# Mutational analysis of a nanobody designed against a Deinococcus IMPACT family protein

The starting design was a 125-residue nanobody (VHH) that sat against its target through the CDR2 and CDR3 loops. The target was a putative IMPACT (Imprinted ancient) family translation regulator from Deinococcus, possibly one domain of it. All structures and binding effects described here were predicted by computation, and none was measured.

Target sequence: MNLGTGGLVRAYGGTAAACLSAAPRTLVRPRQTLTVSVPFEHVGALYHLLGTLDTVRGEETYGAHGVTLGAQLYPEDAGAFTRHLLDATRGAAVIEHGRGGA

Starting nanobody sequence: QVQLQESGGGLVQAGGSLRLSCAASGRTSSIFSMGWFRQAPGKEREFVATIMWDPGFPYYTDSVKGRFTISRDNAKNTVYLQMNSLKPDDTAVYYCAASSDPYGPLDDLEDYDYWGQGTQVTVSS

Numbering is sequential along each chain and follows no antibody scheme. In CDR2, Met52 and Pro55 lay against a target helix, the former at Val43, Gly44 and Tyr47 and the latter at Tyr47. Nanobody Phe57 contacted target Phe40, Val43 and Tyr62, while Tyr59 met target Phe40 and Glu41. In CDR3, Pro102 and Tyr103 leaned on target His48, and Pro105, Leu106 and Asp107 gathered around the target loop residue Glu41.

All mutations were in the nanobody. Each variant was built on and compared with the working design, the best obtained up to that point.

## 1. Phe32Ile/Tyr103Leu/Leu106Phe

This triple mutation was predicted to weaken binding. In the starting design, CDR1 residue Phe32 grazed target His48, Tyr103 hydrogen-bonded to His48 and contacted Leu49 and Ala88, and Leu106 made a backbone hydrogen bond with target Glu41. The variant could not be placed reliably, so its contacts offered no explanation.

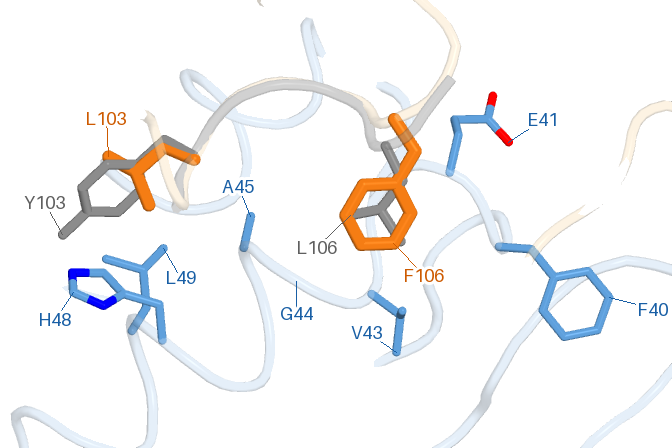
Tyr103Leu and Leu106Phe near target Glu41, His48 and Leu49, with old side chains in gray, new ones in orange and target residues in blue. In every panel, a dashed line is a polar contact in that particular model; the description keeps to bonds found in a majority of the models.

## 2. Asp107Asn

Asp107Asn underperformed in silico. The neutral amide kept its contact with target Glu41 while removing a close pairing of negative charges, and nanobody Tyr103 gained a contact with target Ala45. Both changes looked favorable, leaving the loss unexplained. The starting design was retained.

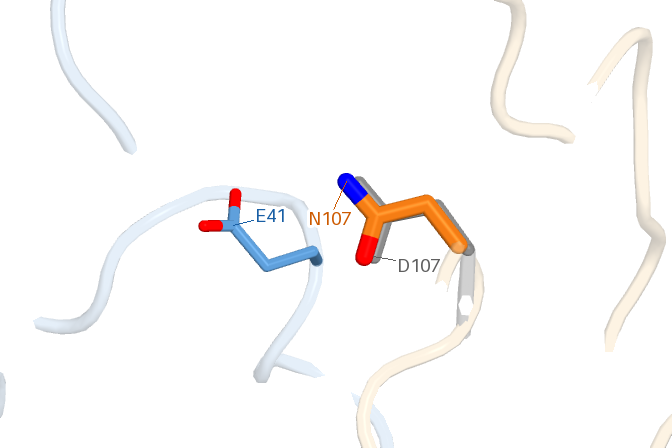
Asp107Asn beside target Glu41.

## 3. Phe32Pro/Pro102Val/Leu106Met

With Phe32Pro/Pro102Val/Leu106Met, predicted affinity was much lower. Pro102 had rested on target His48 and formed a backbone hydrogen bond with Ala45, while Leu106 had held target Glu41. No dependable binding mode emerged. Proline restricts the backbone, so adding one to CDR1 and removing one from CDR3 may have reshaped both loops.

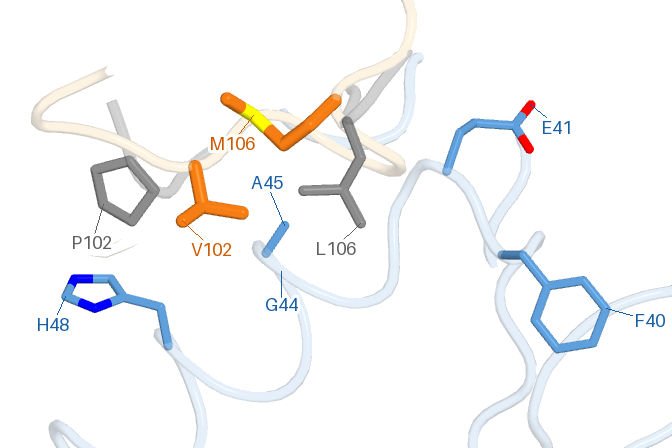
Pro102Val and Leu106Met near target Glu41, Ala45 and His48, with the variant overlaid on the earlier design's pose.

## 4. Phe32Trp/Phe57Leu/Gly104Arg

These mutations were predicted to diminish binding sharply. The position of the variant on the target was uncertain. Phe57Leu removed an aromatic ring from the hydrophobic patch of target Phe40, Val43 and Tyr62. Arginine might have complemented target Glu41, which Gly104 had only brushed, but it also added bulk to a loop that may have needed glycine's flexibility.

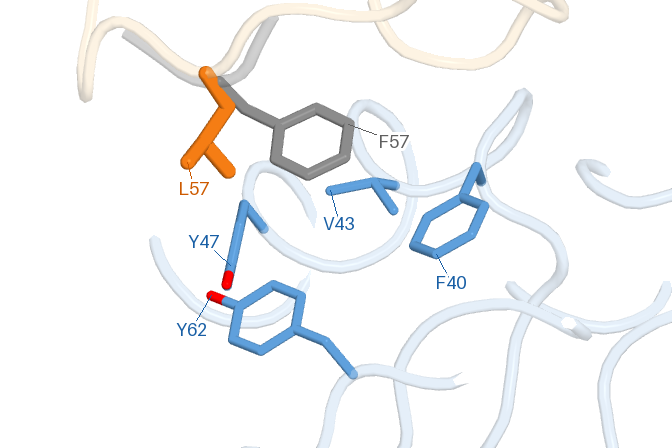
Phe57Leu among target Phe40, Val43, Tyr47 and Tyr62, with the variant superimposed on the earlier design's pose.

## 5. Pro55Met/Phe57Met/Tyr59Lys

The variant carrying Pro55Met/Phe57Met/Tyr59Lys underperformed severely in silico. The three original CDR2 rings had together covered target Phe40, Glu41, Val43, Tyr47 and Tyr62, and no convincing complex was found without them. Flexible chains probably matched this largely aromatic surface less well, although no single mutation could be blamed.

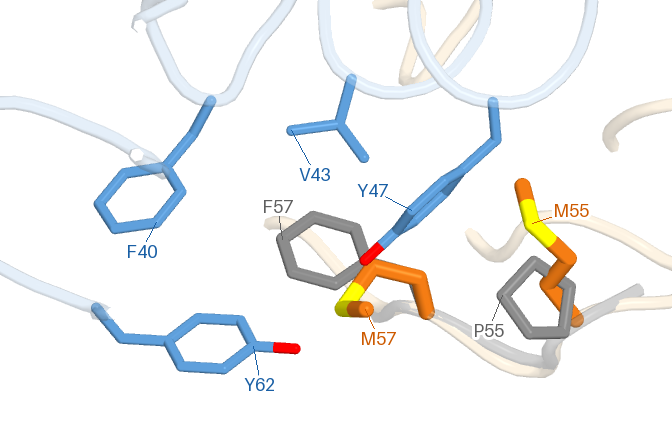
Pro55Met and Phe57Met near target Phe40, Val43, Tyr47 and Tyr62, with the variant overlaid on the earlier design's pose.

## 6. Pro55Ala/Tyr59His/Leu106Ile

Predicted affinity was far lower for this combination. Alanine offered less surface than proline to target Tyr47, histidine offered a smaller, more polar ring to Phe40, and isoleucine placed a branch next to the backbone that had bonded with Glu41. Any of these might have mattered, but the variant's placement was too doubtful to tell.

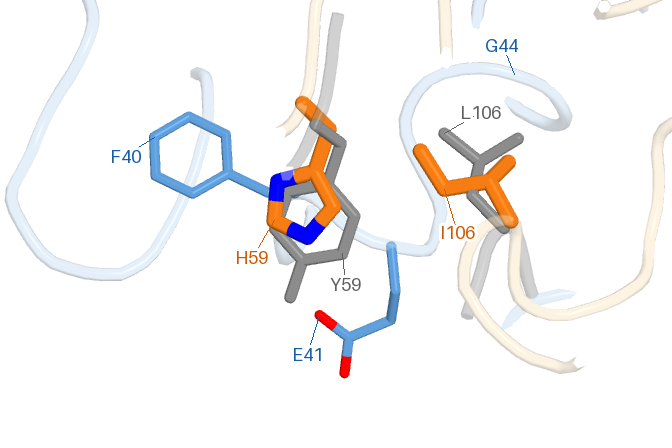
Tyr59His and Leu106Ile near target Phe40, Glu41 and Gly44.

## 7. Pro105Ala/Asp107Asn/Asp111Ser

Together, these CDR3 mutations were predicted to strengthen binding, and the variant became the working design. Ala105 kept the contact with target Glu41 but gave up His42, Asn107 removed the like charge beside Glu41, and position 111 made no consistent contact before or after. Nanobody Tyr103 gained a contact with target Ala45 but lost its hydrogen bond to His48, and the backbone bond from Pro102 to target Ala45 also disappeared.

Because Asp107Asn alone had been unfavorable, charge relief was not a sufficient explanation. The loop may have settled differently once the proline was gone, but the contributions were not separated.

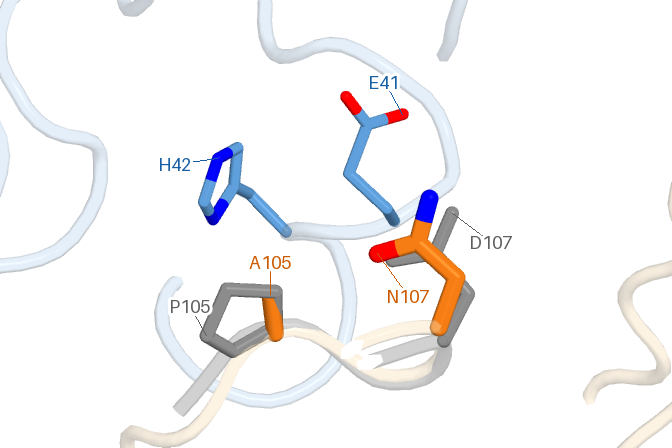
Pro105Ala and Asp107Asn beside target Glu41 and His42.

## 8. Tyr103Phe/Gly104Ser/Ala105Glu

This set was predicted to weaken binding greatly. Contacts nevertheless increased: Phe103 added target Leu49, Glu105 reached His42, and nanobody Phe57 picked up target Val67, while Ser104 still only skimmed Glu41. The cost may have come from placing a carboxylate against target Glu41 or from losing the flexible glycine. The working design was unchanged.

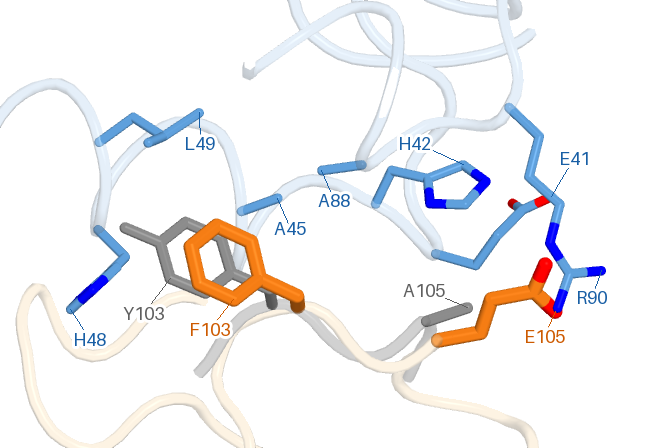
Tyr103Phe and Ala105Glu with target Glu41, His42, Ala45, His48, Leu49, Ala88 and Arg90.

## 9. Tyr103Leu

On its own, Tyr103Leu was predicted to boost binding and was carried forward. Leucine kept the contacts with target Ala45, His48 and Ala88 and added Leu49. The tyrosine had already lost its hydrogen bond in the working design, so a compact aliphatic side chain plausibly suited this mostly nonpolar helical site better. The same mutation had appeared in the unfavorable variant 1, with different partners and on a different background.

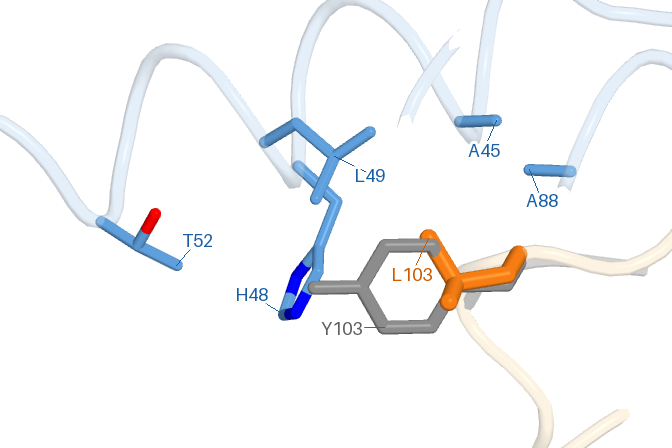
Tyr103Leu among target Ala45, His48, Leu49, Thr52 and Ala88.

## 10. Pro55Ile/Leu103Ile/Asn107Asp

Pro55Ile/Leu103Ile/Asn107Asp underperformed the working design in silico. Ile55 still met target Tyr47, and Ile103 reached the same four residues as leucine, whereas Asp107 restored the negative charge next to target Glu41. Repulsion was a possible cause, but aspartate had been preferred in the starting background, and the altered shapes at 55 and 103 could also have been responsible.

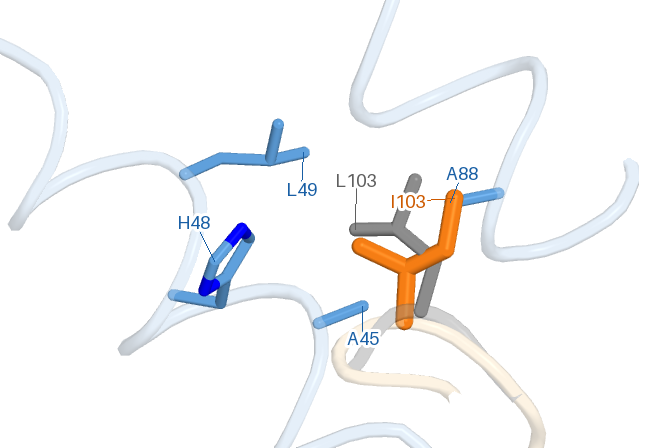
Leu103Ile among target Ala45, His48, Leu49 and Ala88.

## 11. Phe32Trp/Phe57Ile

Predicted affinity was lower with this pair. The larger Trp32 made fuller contact with target His48, while Ile57 left target Phe40 and Val43 for Tyr47 and Tyr62. As in variants 4 and 5, the loss suggested that position 57 benefited from an aromatic ring, though it was never mutated alone.

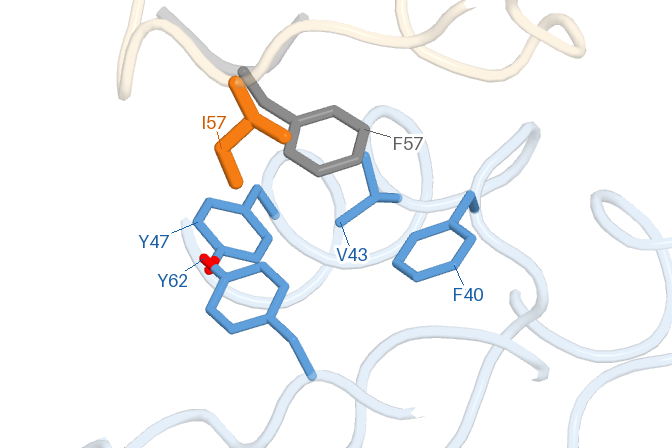
Phe57Ile near target Phe40, Val43, Tyr47 and Tyr62.

## 12. Trp53Phe/Gly56Glu

The double mutant outperformed the working design in silico and replaced it. Neither CDR2 position touched the target consistently, before or after, so contacts did not explain the gain. An indirect effect on the loop presenting Met52, Pro55 and Phe57 was one possibility.

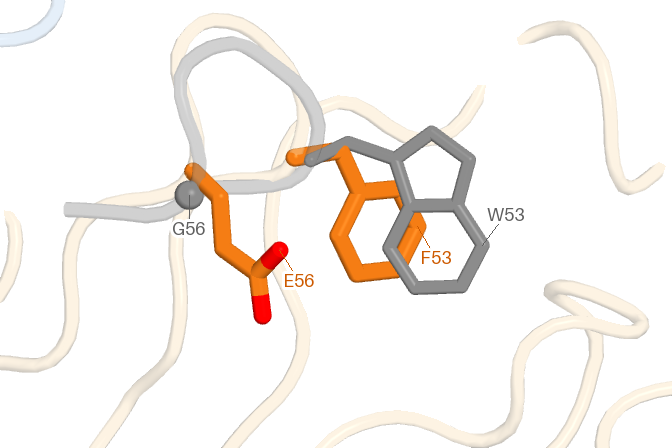
Trp53Phe and Gly56Glu, with no target residue near enough to be shown.

## 13. Phe32Tyr/Asp54Glu/Asp113Asn

These mutations left predicted affinity essentially unchanged and were not adopted. Tyr32 grazed target His48 just as phenylalanine had, and positions 54 in CDR2 and 113 in CDR3 remained without a stable target contact. Conservative changes outside the main interface appeared to be tolerated.

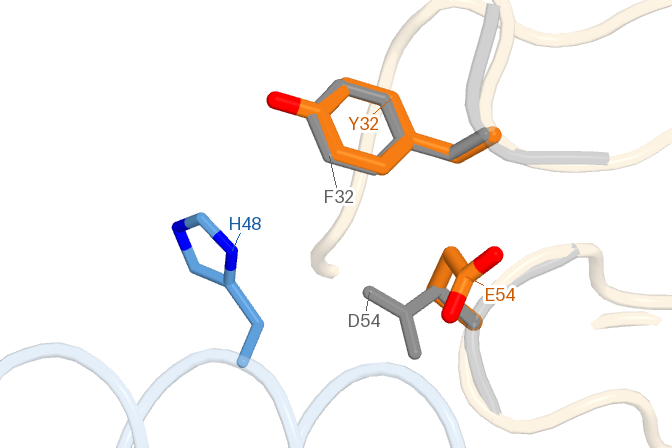
Phe32Tyr and Asp54Glu, shown with target His48.

## 14. Leu106Tyr

Leu106Tyr was predicted to diminish binding. Tyrosine preserved the backbone hydrogen bond and side-chain contact with target Glu41 and additionally reached Gly44, so no lost contact accounted for the result. Phenylalanine, methionine and isoleucine had also appeared here in unfavorable variants, suggesting that leucine's particular shape fitted best. Leucine was retained.

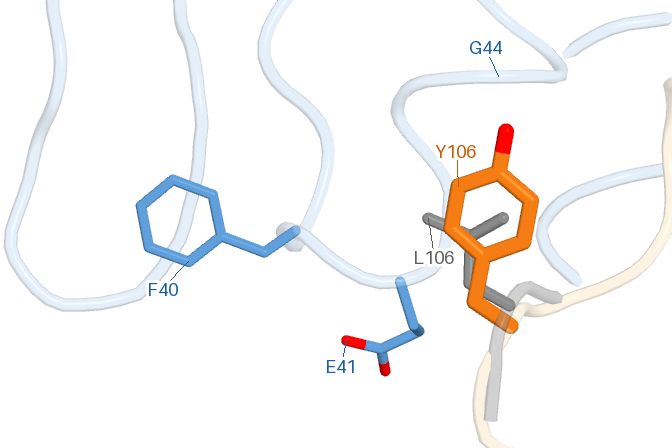
Leu106Tyr near target Phe40, Glu41 and Gly44.

## 15. Phe32Tyr/Leu109Ala

This pair performed about as well as the working design in silico and was not kept. Tyr32 again made only marginal contact with target His48. CDR3 position 109 had no persistent target contact with either side chain, which may explain why shortening it was tolerated.

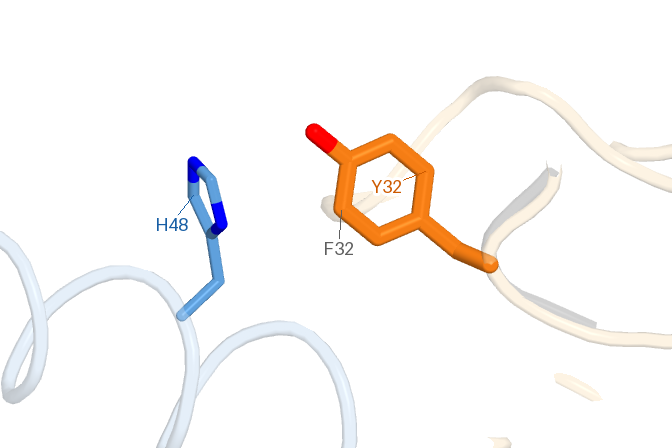
Phe32Tyr beside target His48.

## 16. Asp54Glu

Asp54Glu alone was predicted to have little effect on binding. It preserved the charge and added one methylene at a position that did not steadily engage the target, consistent with variant 13. The working design stayed as it was.

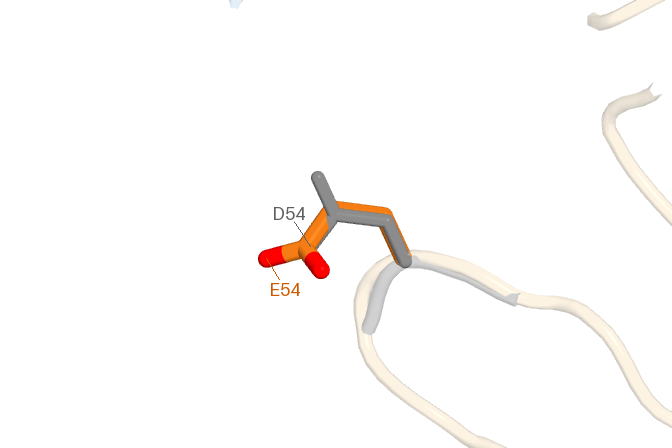
Asp54Glu, with no target residue within drawing range.

## Final design and preferences of the target

The best design was variant 12, which carried Trp53Phe/Gly56Glu/Tyr103Leu/Pro105Ala/Asp107Asn/Asp111Ser. Its predicted affinity was much higher than that of the starting design, and its interface was modelled with confidence.

Final nanobody sequence: QVQLQESGGGLVQAGGSLRLSCAASGRTSSIFSMGWFRQAPGKEREFVATIMFDPEFPYYTDSVKGRFTISRDNAKNTVYLQMNSLKPDDTAVYYCAASSDPLGALNDLESYDYWGQGTQVTVSS

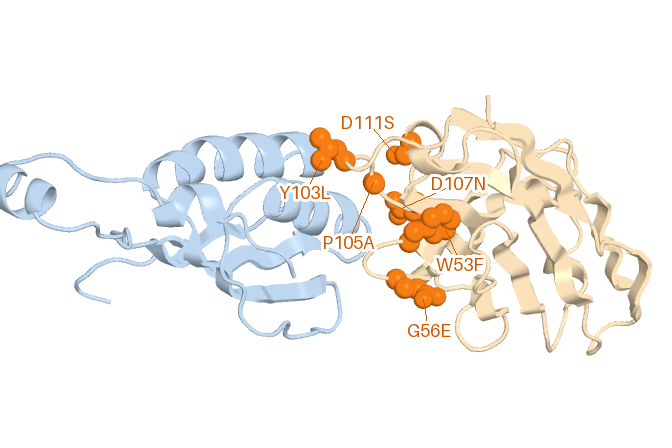
The final complex, with the target in pale blue, the nanobody in pale orange and side chains that differ from the start as orange spheres.

In CDR2, the predictions favored retaining hydrophobic and ring-shaped side chains: Met52 against target Val43 and Gly44, Pro55 against Tyr47, Phe57 against Phe40 and Val43, and Tyr59 against Phe40, with a hydrogen bond to Glu41 in the final model. Phe53 and Glu56 helped as a pair, without steady target contact.

In CDR3, they favored Pro102 on target His48 and, once the loop had been modified, leucine over tyrosine at 103, against target Ala45, His48 and Leu49. Target Glu41 was best accommodated by the uncharged Ala105, Leu106 and Asn107, with Leu106 supplying a backbone hydrogen bond. Asn107 appeared in a predicted gain only alongside Ala105 and Ser111.

The predictions argued most directly against replacing Leu106 with the bulkier tyrosine. From combined mutations only, they also disfavored removing the CDR2 rings at 55, 57 and 59, replacing Pro102 or Gly104, and adding acidic residues to the modified loop beside target Glu41. Additional contacts alone were no assurance of higher predicted affinity.